# Substitutions in a minibinder against an Acinetobacter DUF2528 protein

The target was a DUF2528 domain-containing protein from Acinetobacter.

Target sequence: MEEYEQTHGVNFGIPEYLLCEPRTYKVNLNSWHESTCDLEFTVVIKCTDAELHEHNNFWSGHQHRLDDNKGDVVAVILKMIGRKVFWYCYENGFSRFTGAALANEIFQQEGWLSDCFEITKLHFENLVDDDEFEFEPVVVES

Starting binder: SRPVSPEQAAKILALLIKFIDISEAKGRNVSDARRVADMAERAKRRGQLAEFLIHFSRARDILLFGDPHPR

Structure prediction before any mutation:
């Protein structure tokens, strides 16, 4: 039946949502005022805006995120990915030598549609080294 | 999921608590995130690092995105 389906200009072997034109974004976390890291990544969105809405709606904060972004669900999703990538990199001790393949593990976690996203480039550097913290004892008076 | 040392567990938990405190100071409701972070802390104190990661990841996602959708 694939020949019949293809002659009608419809790809019946692959669902149409998987044929969505990929959309590629470079995301940069410039935490200038709160900087503890340098983070930049490139992500490919492989799915429709309807699927992005499903992703956003998985968590209760979804409407607030949409309102903050004037209904732009792509912006919402990119910011959610950025926050997730940051925490994943920090949690696993990633460095400037860590490749993008490891960051894609975030899309296997709860609430993510793993076929919708691919990180193709990653630059992460923790700018706050443990050795840069200073401390001294203080005397606590009763 | 990726194994974690006791030292890394303490470090990432401290960061999570800091962000929970910051979010609370800004007026956000952090009660669920804090409750789950307490479970992670207890697992860490008992040396149960796999259990720690489960609770830590949940608390982090609640802080970042809110409660998960499935009811």
């Amino acid at each position: 039946m694939e020949e019949y389906e293809q002659t009608h200009g419809v790809n019946f072997g692959i669902p149409e949502y998987l044929l969505c034109e990929p959309r590629t974004y470079k995301v940069n976390l410039n935490s200038w005022h709160e900087s503890t890291c340098d983070l930049e990544f490139t992500v490919v969105i492989k799915c429709t805006d309807a699927e992005l809405h499903e992703h956003n709606n998985f968590w209760s904060g979804h409407q607030h995120r949409l309102d903050d972004n004037k209904g732009d669900v792509v912006a919402v999703i990119l910011k959610m990915i950025g926050r997730k990538v940051f925490w994943y990199c920090y949690e696993n001790g990633f460095s400037r030598f860590t490749g993008a393949a490891l960051a894609n593990e975030i899309f296997q976690q709860e609430g993510w549609l793993s076929d919708c996203f691919e990180i193709t480039k990653l630059h992460f550097e923790n700018l706050v080294d443990d050795d840069e913290f200073e401390f001294e004892p203080v005397v606590v008076e009763s | 999921s990726r194994p974690v040392s006791p030292e890394q567990a303490a470090k990432i938990l401290a960061l999570l608590i800091k962000f929970i405190d910051i979010s609370e100071a800004k007026g956000r409701n952090v009660s669920d995130a804090r409750r789950v972070a307490d479970m992670a802390e207890r697992a860490k104190r008992r040396g149960q690092l796999a259990e720690f990661l489960i609770h830590f990841s949940r608390a982090r996602d609640i802080l970042l995105f809110g409660d998960p959708h499935p009811r």

All structures and binding changes here were predicted by a computational model, and none was measured.

## Helices 1 and 3 around target W87

The first mutant combined L15R in helix 1 with F56Y in helix 3. Both original residues lay against target W87, with L15 also touching target Y90 and F56 target E91. It scored below the starting design, and the model could not place it reliably. A charge and a hydroxyl may have suited this aromatic surface poorly, though their effects could not be separated.

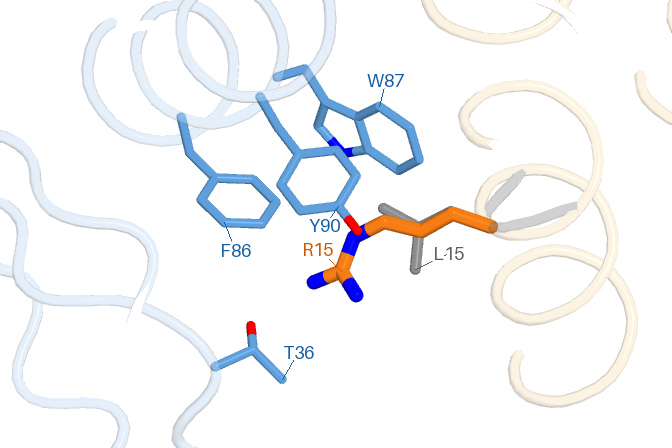
L15R overlaid on the starting pose near target F86, W87 and Y90, with the old side chain gray, the new one orange and target residues blue. These views use one predicted model apiece and draw its polar contacts as dashes; the text counts only contacts that most of the models share.

D61Q changed the helix 3 aspartate that formed a salt bridge with target K84. Predicted affinity was far lower, and no dependable binding mode emerged. Glutamine can hydrogen bond but carries no charge, which suggested that the ion pair mattered.

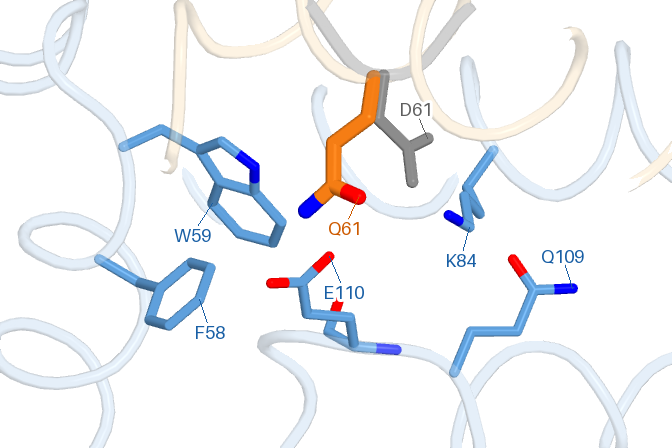
D61Q overlaid on the starting pose, with target W59 and K84.

Next came R60Q with L64F. Binder R60, although near the like charge of target K84, rested on target W87, paired with E91 and hydrogen bonded to Q109; binder L64 touched target R83 and W87. The predicted effect was strongly negative, leaving the complex uncertain. Either the loss of a salt bridge or crowding by the new ring could have been responsible.

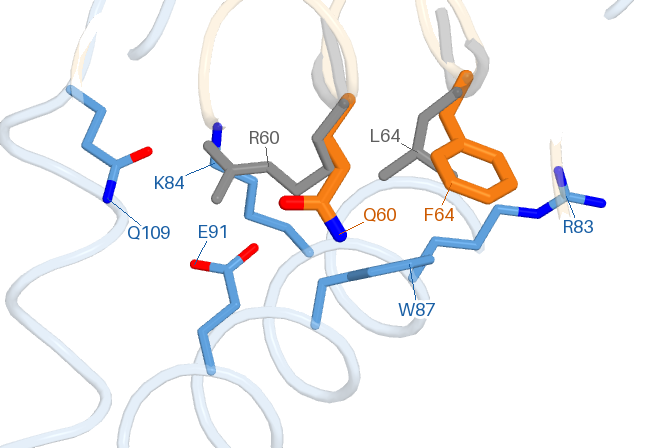
R60Q and L64F overlaid on the starting pose, with target R83, W87 and E91.

In helix 1, K11V replaced a lysine paired with target D130, and I12F enlarged a residue that only grazed target W87, Y90 and E91. The pair was predicted to impair binding. With no trustworthy structure, the missing charge and the added bulk remained equally plausible causes.

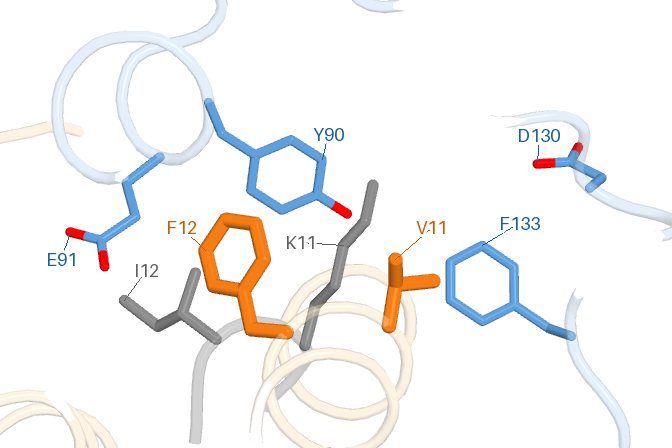
K11V and I12F beside target Y90, E91 and D130.

## Helix 3 and the tail along target F58 to G61

R60H revisited the arginine paired with target E91, while H69Y altered a tail residue that lay on target F58 and hydrogen bonded to it, backbone to backbone. This mutant scored far below the start and could not be docked convincingly. Histidine, like glutamine before it, lacks arginine's reach and dependable charge, but neither substitution at position 60 was tested alone.

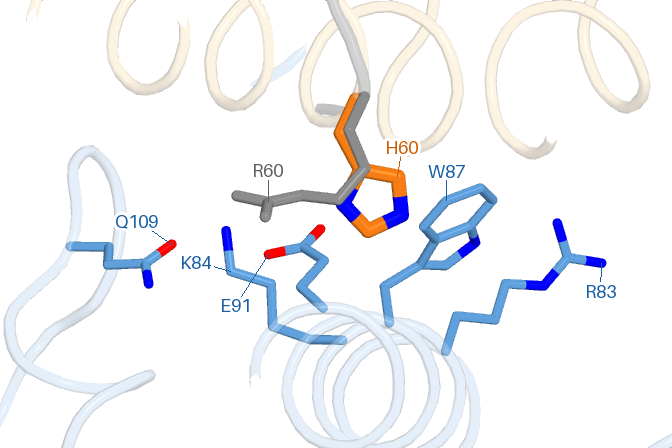
R60H overlaid on the starting pose, with target K84, W87 and E91.

D67H and H69K changed tail residues whose backbones bonded to target S60 and F58, respectively. The predicted effect was positive, and this mutant became the working design. The backbone bonds persisted, K69 still lay on target F58, and binder L15 gained a contact with target F86. A more positive tail may have suited this generally acidic target, although no new salt bridge appeared.

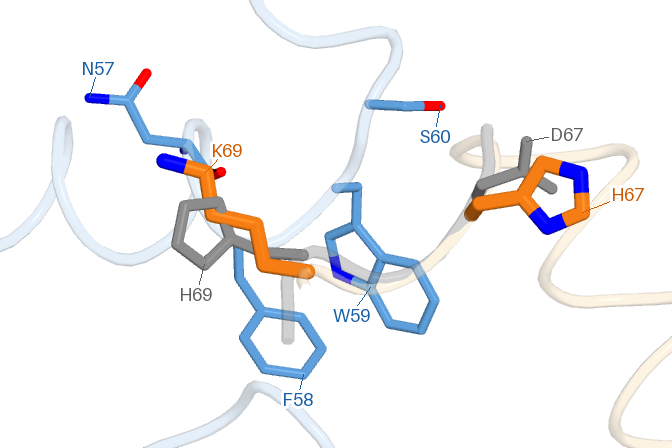
D67H and H69K along target N57, F58, W59 and S60.

F65L shrank a helix 3 residue whose ring sat among target W59, M80 and K84 and whose backbone bonded to target G61 and R65. Predicted affinity was much lower than for the working design, with no reliable placement. Leucine is also hydrophobic, so the site probably needed the size and flat face of the ring.

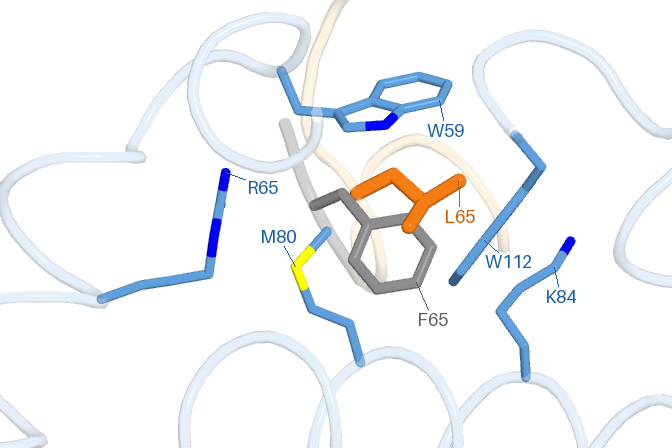
F65L among target W59, R65, M80, K84 and W112.

## The rim and the central patch

I22M altered a helix 1 residue with no consistent target contact. It was predicted to improve binding and was carried into the working design. The methionine only brushed target W32; its longer, flexible chain may have fitted the rim better, but so light a contact explained little.

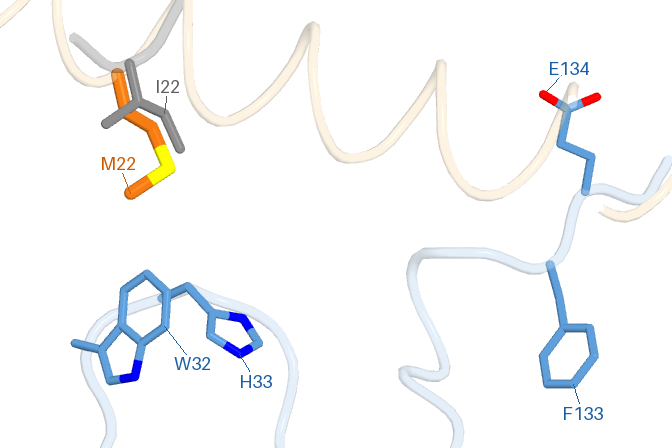
I22M near target W32 and H33.

R28P replaced a loop arginine hydrogen bonded to target H64, and D61F replaced the aspartate that paired with target K84 and now also touched target W59. Together they scored far below the working design, and the binding mode was unresolved. Losing the charge at 61 fitted the D61Q result, though proline might also have distorted the loop.

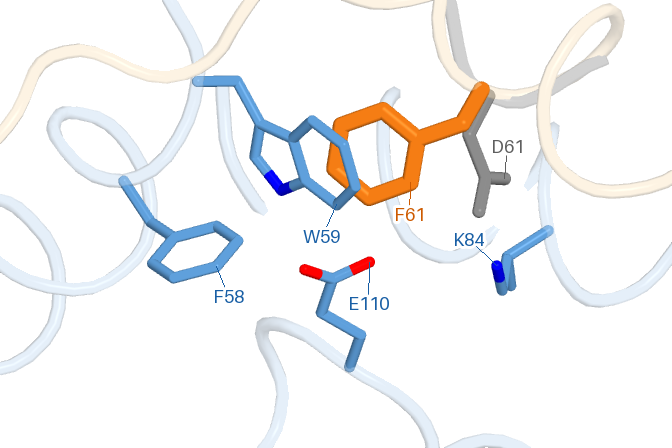
D61F overlaid on the working design's pose, with target W59 and K84.

R2P removed an arginine hydrogen bonded to target N92, while K69H restored histidine where the lysine touched target N57 and F58. The predicted effect was negative. P2 scarcely reached target N92, H69 kept target F58 but not N57, and binder K11 lost a contact with target Y90. Thinner contacts at either end of the chain could have accounted for the drop.

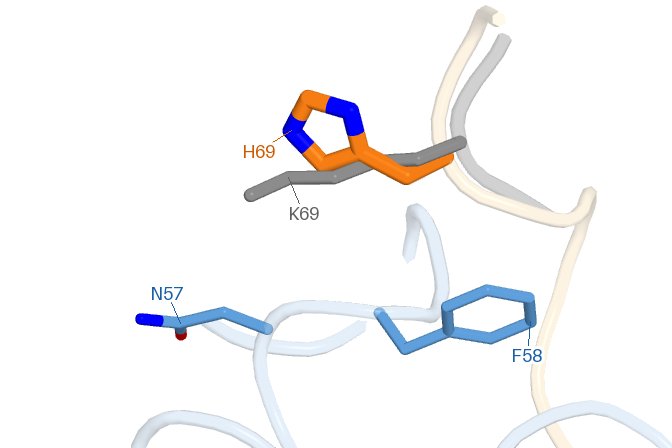
K69H beside target N57 and F58.

L16Y put an aromatic ring in place of a leucine resting on target W87. This was predicted to impair binding severely. The model settled on no clear complex, perhaps because tyrosine was too large or too polar for the space beside the tryptophan.

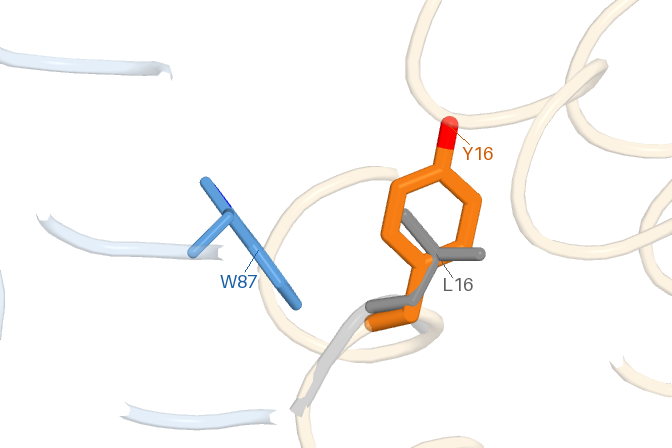
L16Y overlaid on the working design's pose, with target W87.

K18I changed a helix 1 lysine that then had no steady partner, and P68D changed the tail proline lying on target F58 and W59. Predicted affinity was far lower, and the arrangement of the chains was uncertain. P68D was the likelier culprit, since it would loosen the tail and set a charge against aromatic rings, but it was not isolated.

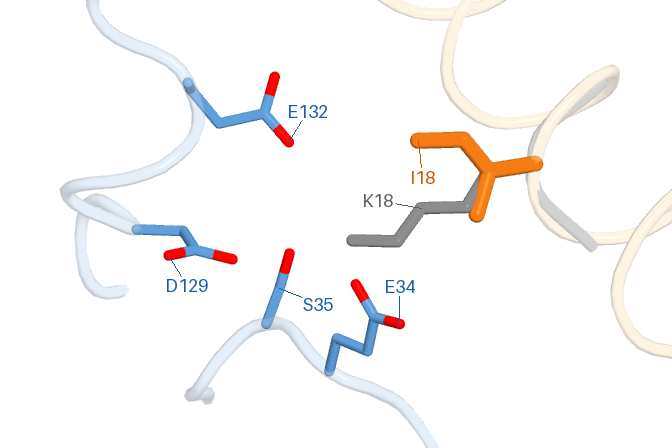
K18I overlaid on the working design's pose, near target E34, D129 and E132.

L64M altered the leucine against target R83 and W87, and H67Q the histidine whose backbone bonded to target S60. The mutant scored below the working design. Both new residues kept the same partners, so the contacts did not explain the difference.

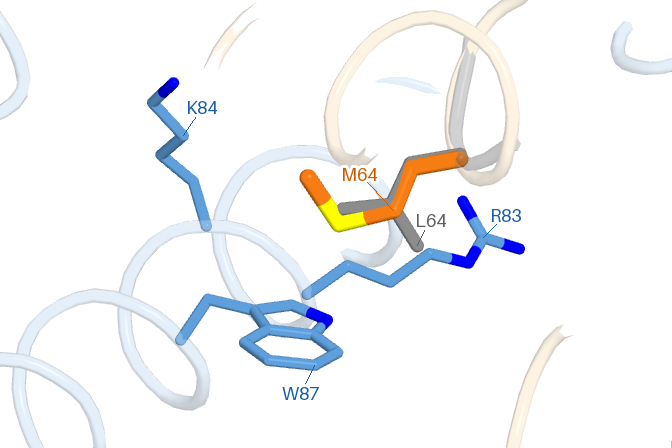
L64M beside target R83, K84 and W87.

I12E introduced an acid where isoleucine now sat against target Y90 and E91, while P68I replaced the proline on target F58 and W59. The predicted effect was strongly negative, with no credible structure. Repulsion from target E91 was one possible cause, and the loss of proline's rigidity another.

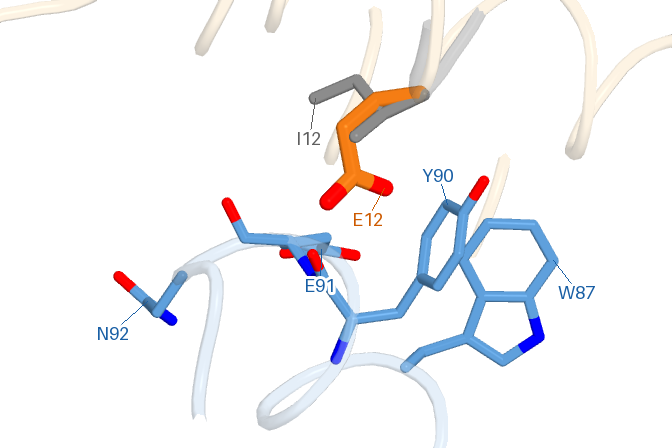
I12E overlaid on the working design's pose, with target Y90 and E91.

R2Q and D61M exchanged the partners of target N92 and K84, respectively, for neutral residues. They were predicted to impair binding greatly and gave no dependable complex. R2Q may have contributed, but glutamine, phenylalanine and methionine at 61 all lacked the carboxylate, and all accompanied large losses.

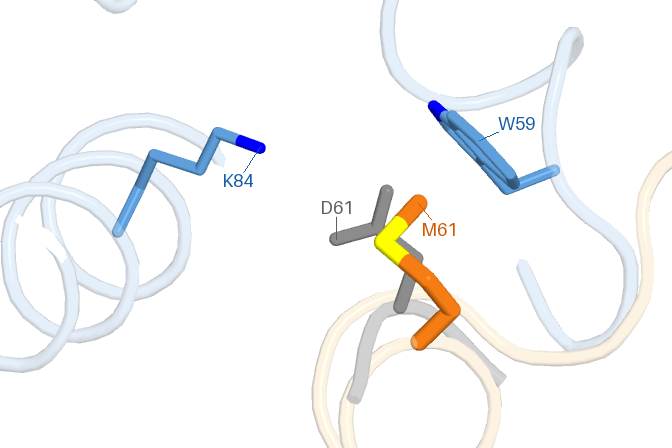
D61M beside target W59 and K84.

## The helical bundle and its helix 1 face

V36F in helix 2 and L53K in helix 3 changed residues that made no lasting contact with the target. Predicted affinity was higher, and both joined the working design. Neither new residue engaged the target, and binder F19 lost a contact with target W32, so the interface offered no explanation. An indirect effect on the bundle's packing or charge was conceivable.

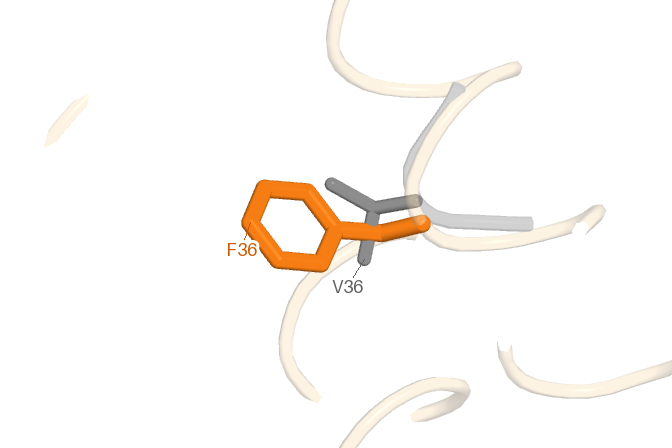
V36F, with no target residue near enough to be drawn.

L16D placed a short acid at the leucine that touched target W87. It scored far below the working design and could not be positioned with confidence. Burying a carboxylate is costly, and together with L16Y this pointed to a need for a nonpolar side chain of moderate size.

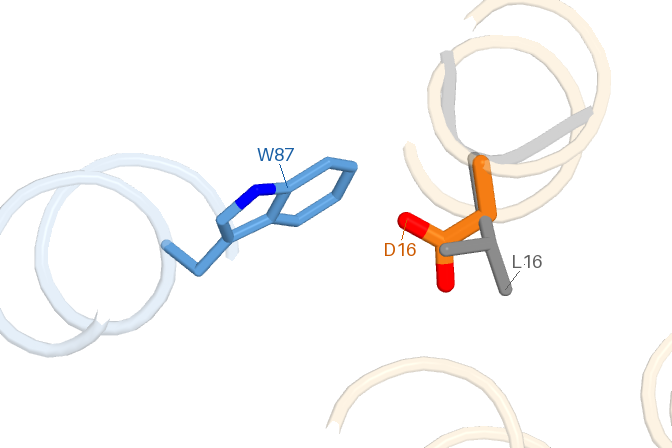
L16D overlaid on the working design's pose, with target W87.

L15I swapped in an isomer for the leucine that spanned target F86, W87 and Y90. Predicted affinity was much lower. Isoleucine kept only target Y90, and binder K11 lost its contact with that tyrosine, although binder R2 gained one with target L102. Branching nearer the backbone probably kept the side chain from reaching across the aromatic cluster.

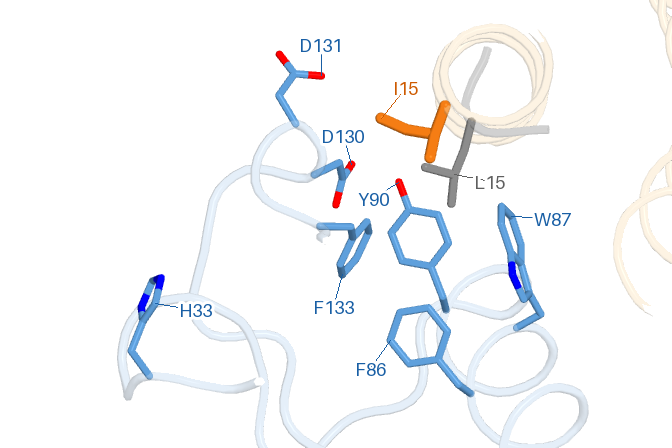
L15I near target F86, W87 and Y90.

## The interface as a whole

The best design carried I22M, V36F, L53K, D67H and H69K. It scored far above the start, and its interface was predicted with confidence.

Final binder: SRPVSPEQAAKILALLIKFIDMSEAKGRNVSDARRFADMAERAKRRGQLAEFKIHFSRARDILLFGHPKPR

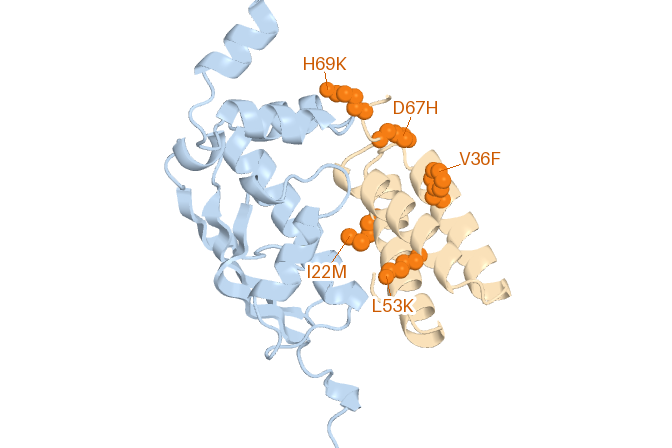
The final complex, with the target pale blue, the binder pale orange and side chains that differ from the start as orange spheres.

The predictions favored a closely fitted hydrophobic surface around target W87 and Y90, built from binder I12, L15, L16, F19, F56 and L64. Single substitutions gave the clearest evidence, supporting leucine at 15 and 16, an aromatic ring at 65 against target W59 and M80, and an acid at 61 facing target K84. Paired substitutions suggested, less firmly, keeping binder R60 for target E91, binder R2 for target N92 and E105, and binder P68 on target F58 and W59, flanked by the tail's backbone hydrogen bonds.

The changes to avoid were neutralizing binder D61 and adding charge or bulk beside target W87. Even conservative swaps in the central contacts, such as L15I and F65L, carried large predicted costs. The predicted gains came from the tail, the rim and positions away from the interface, with the central residues left intact.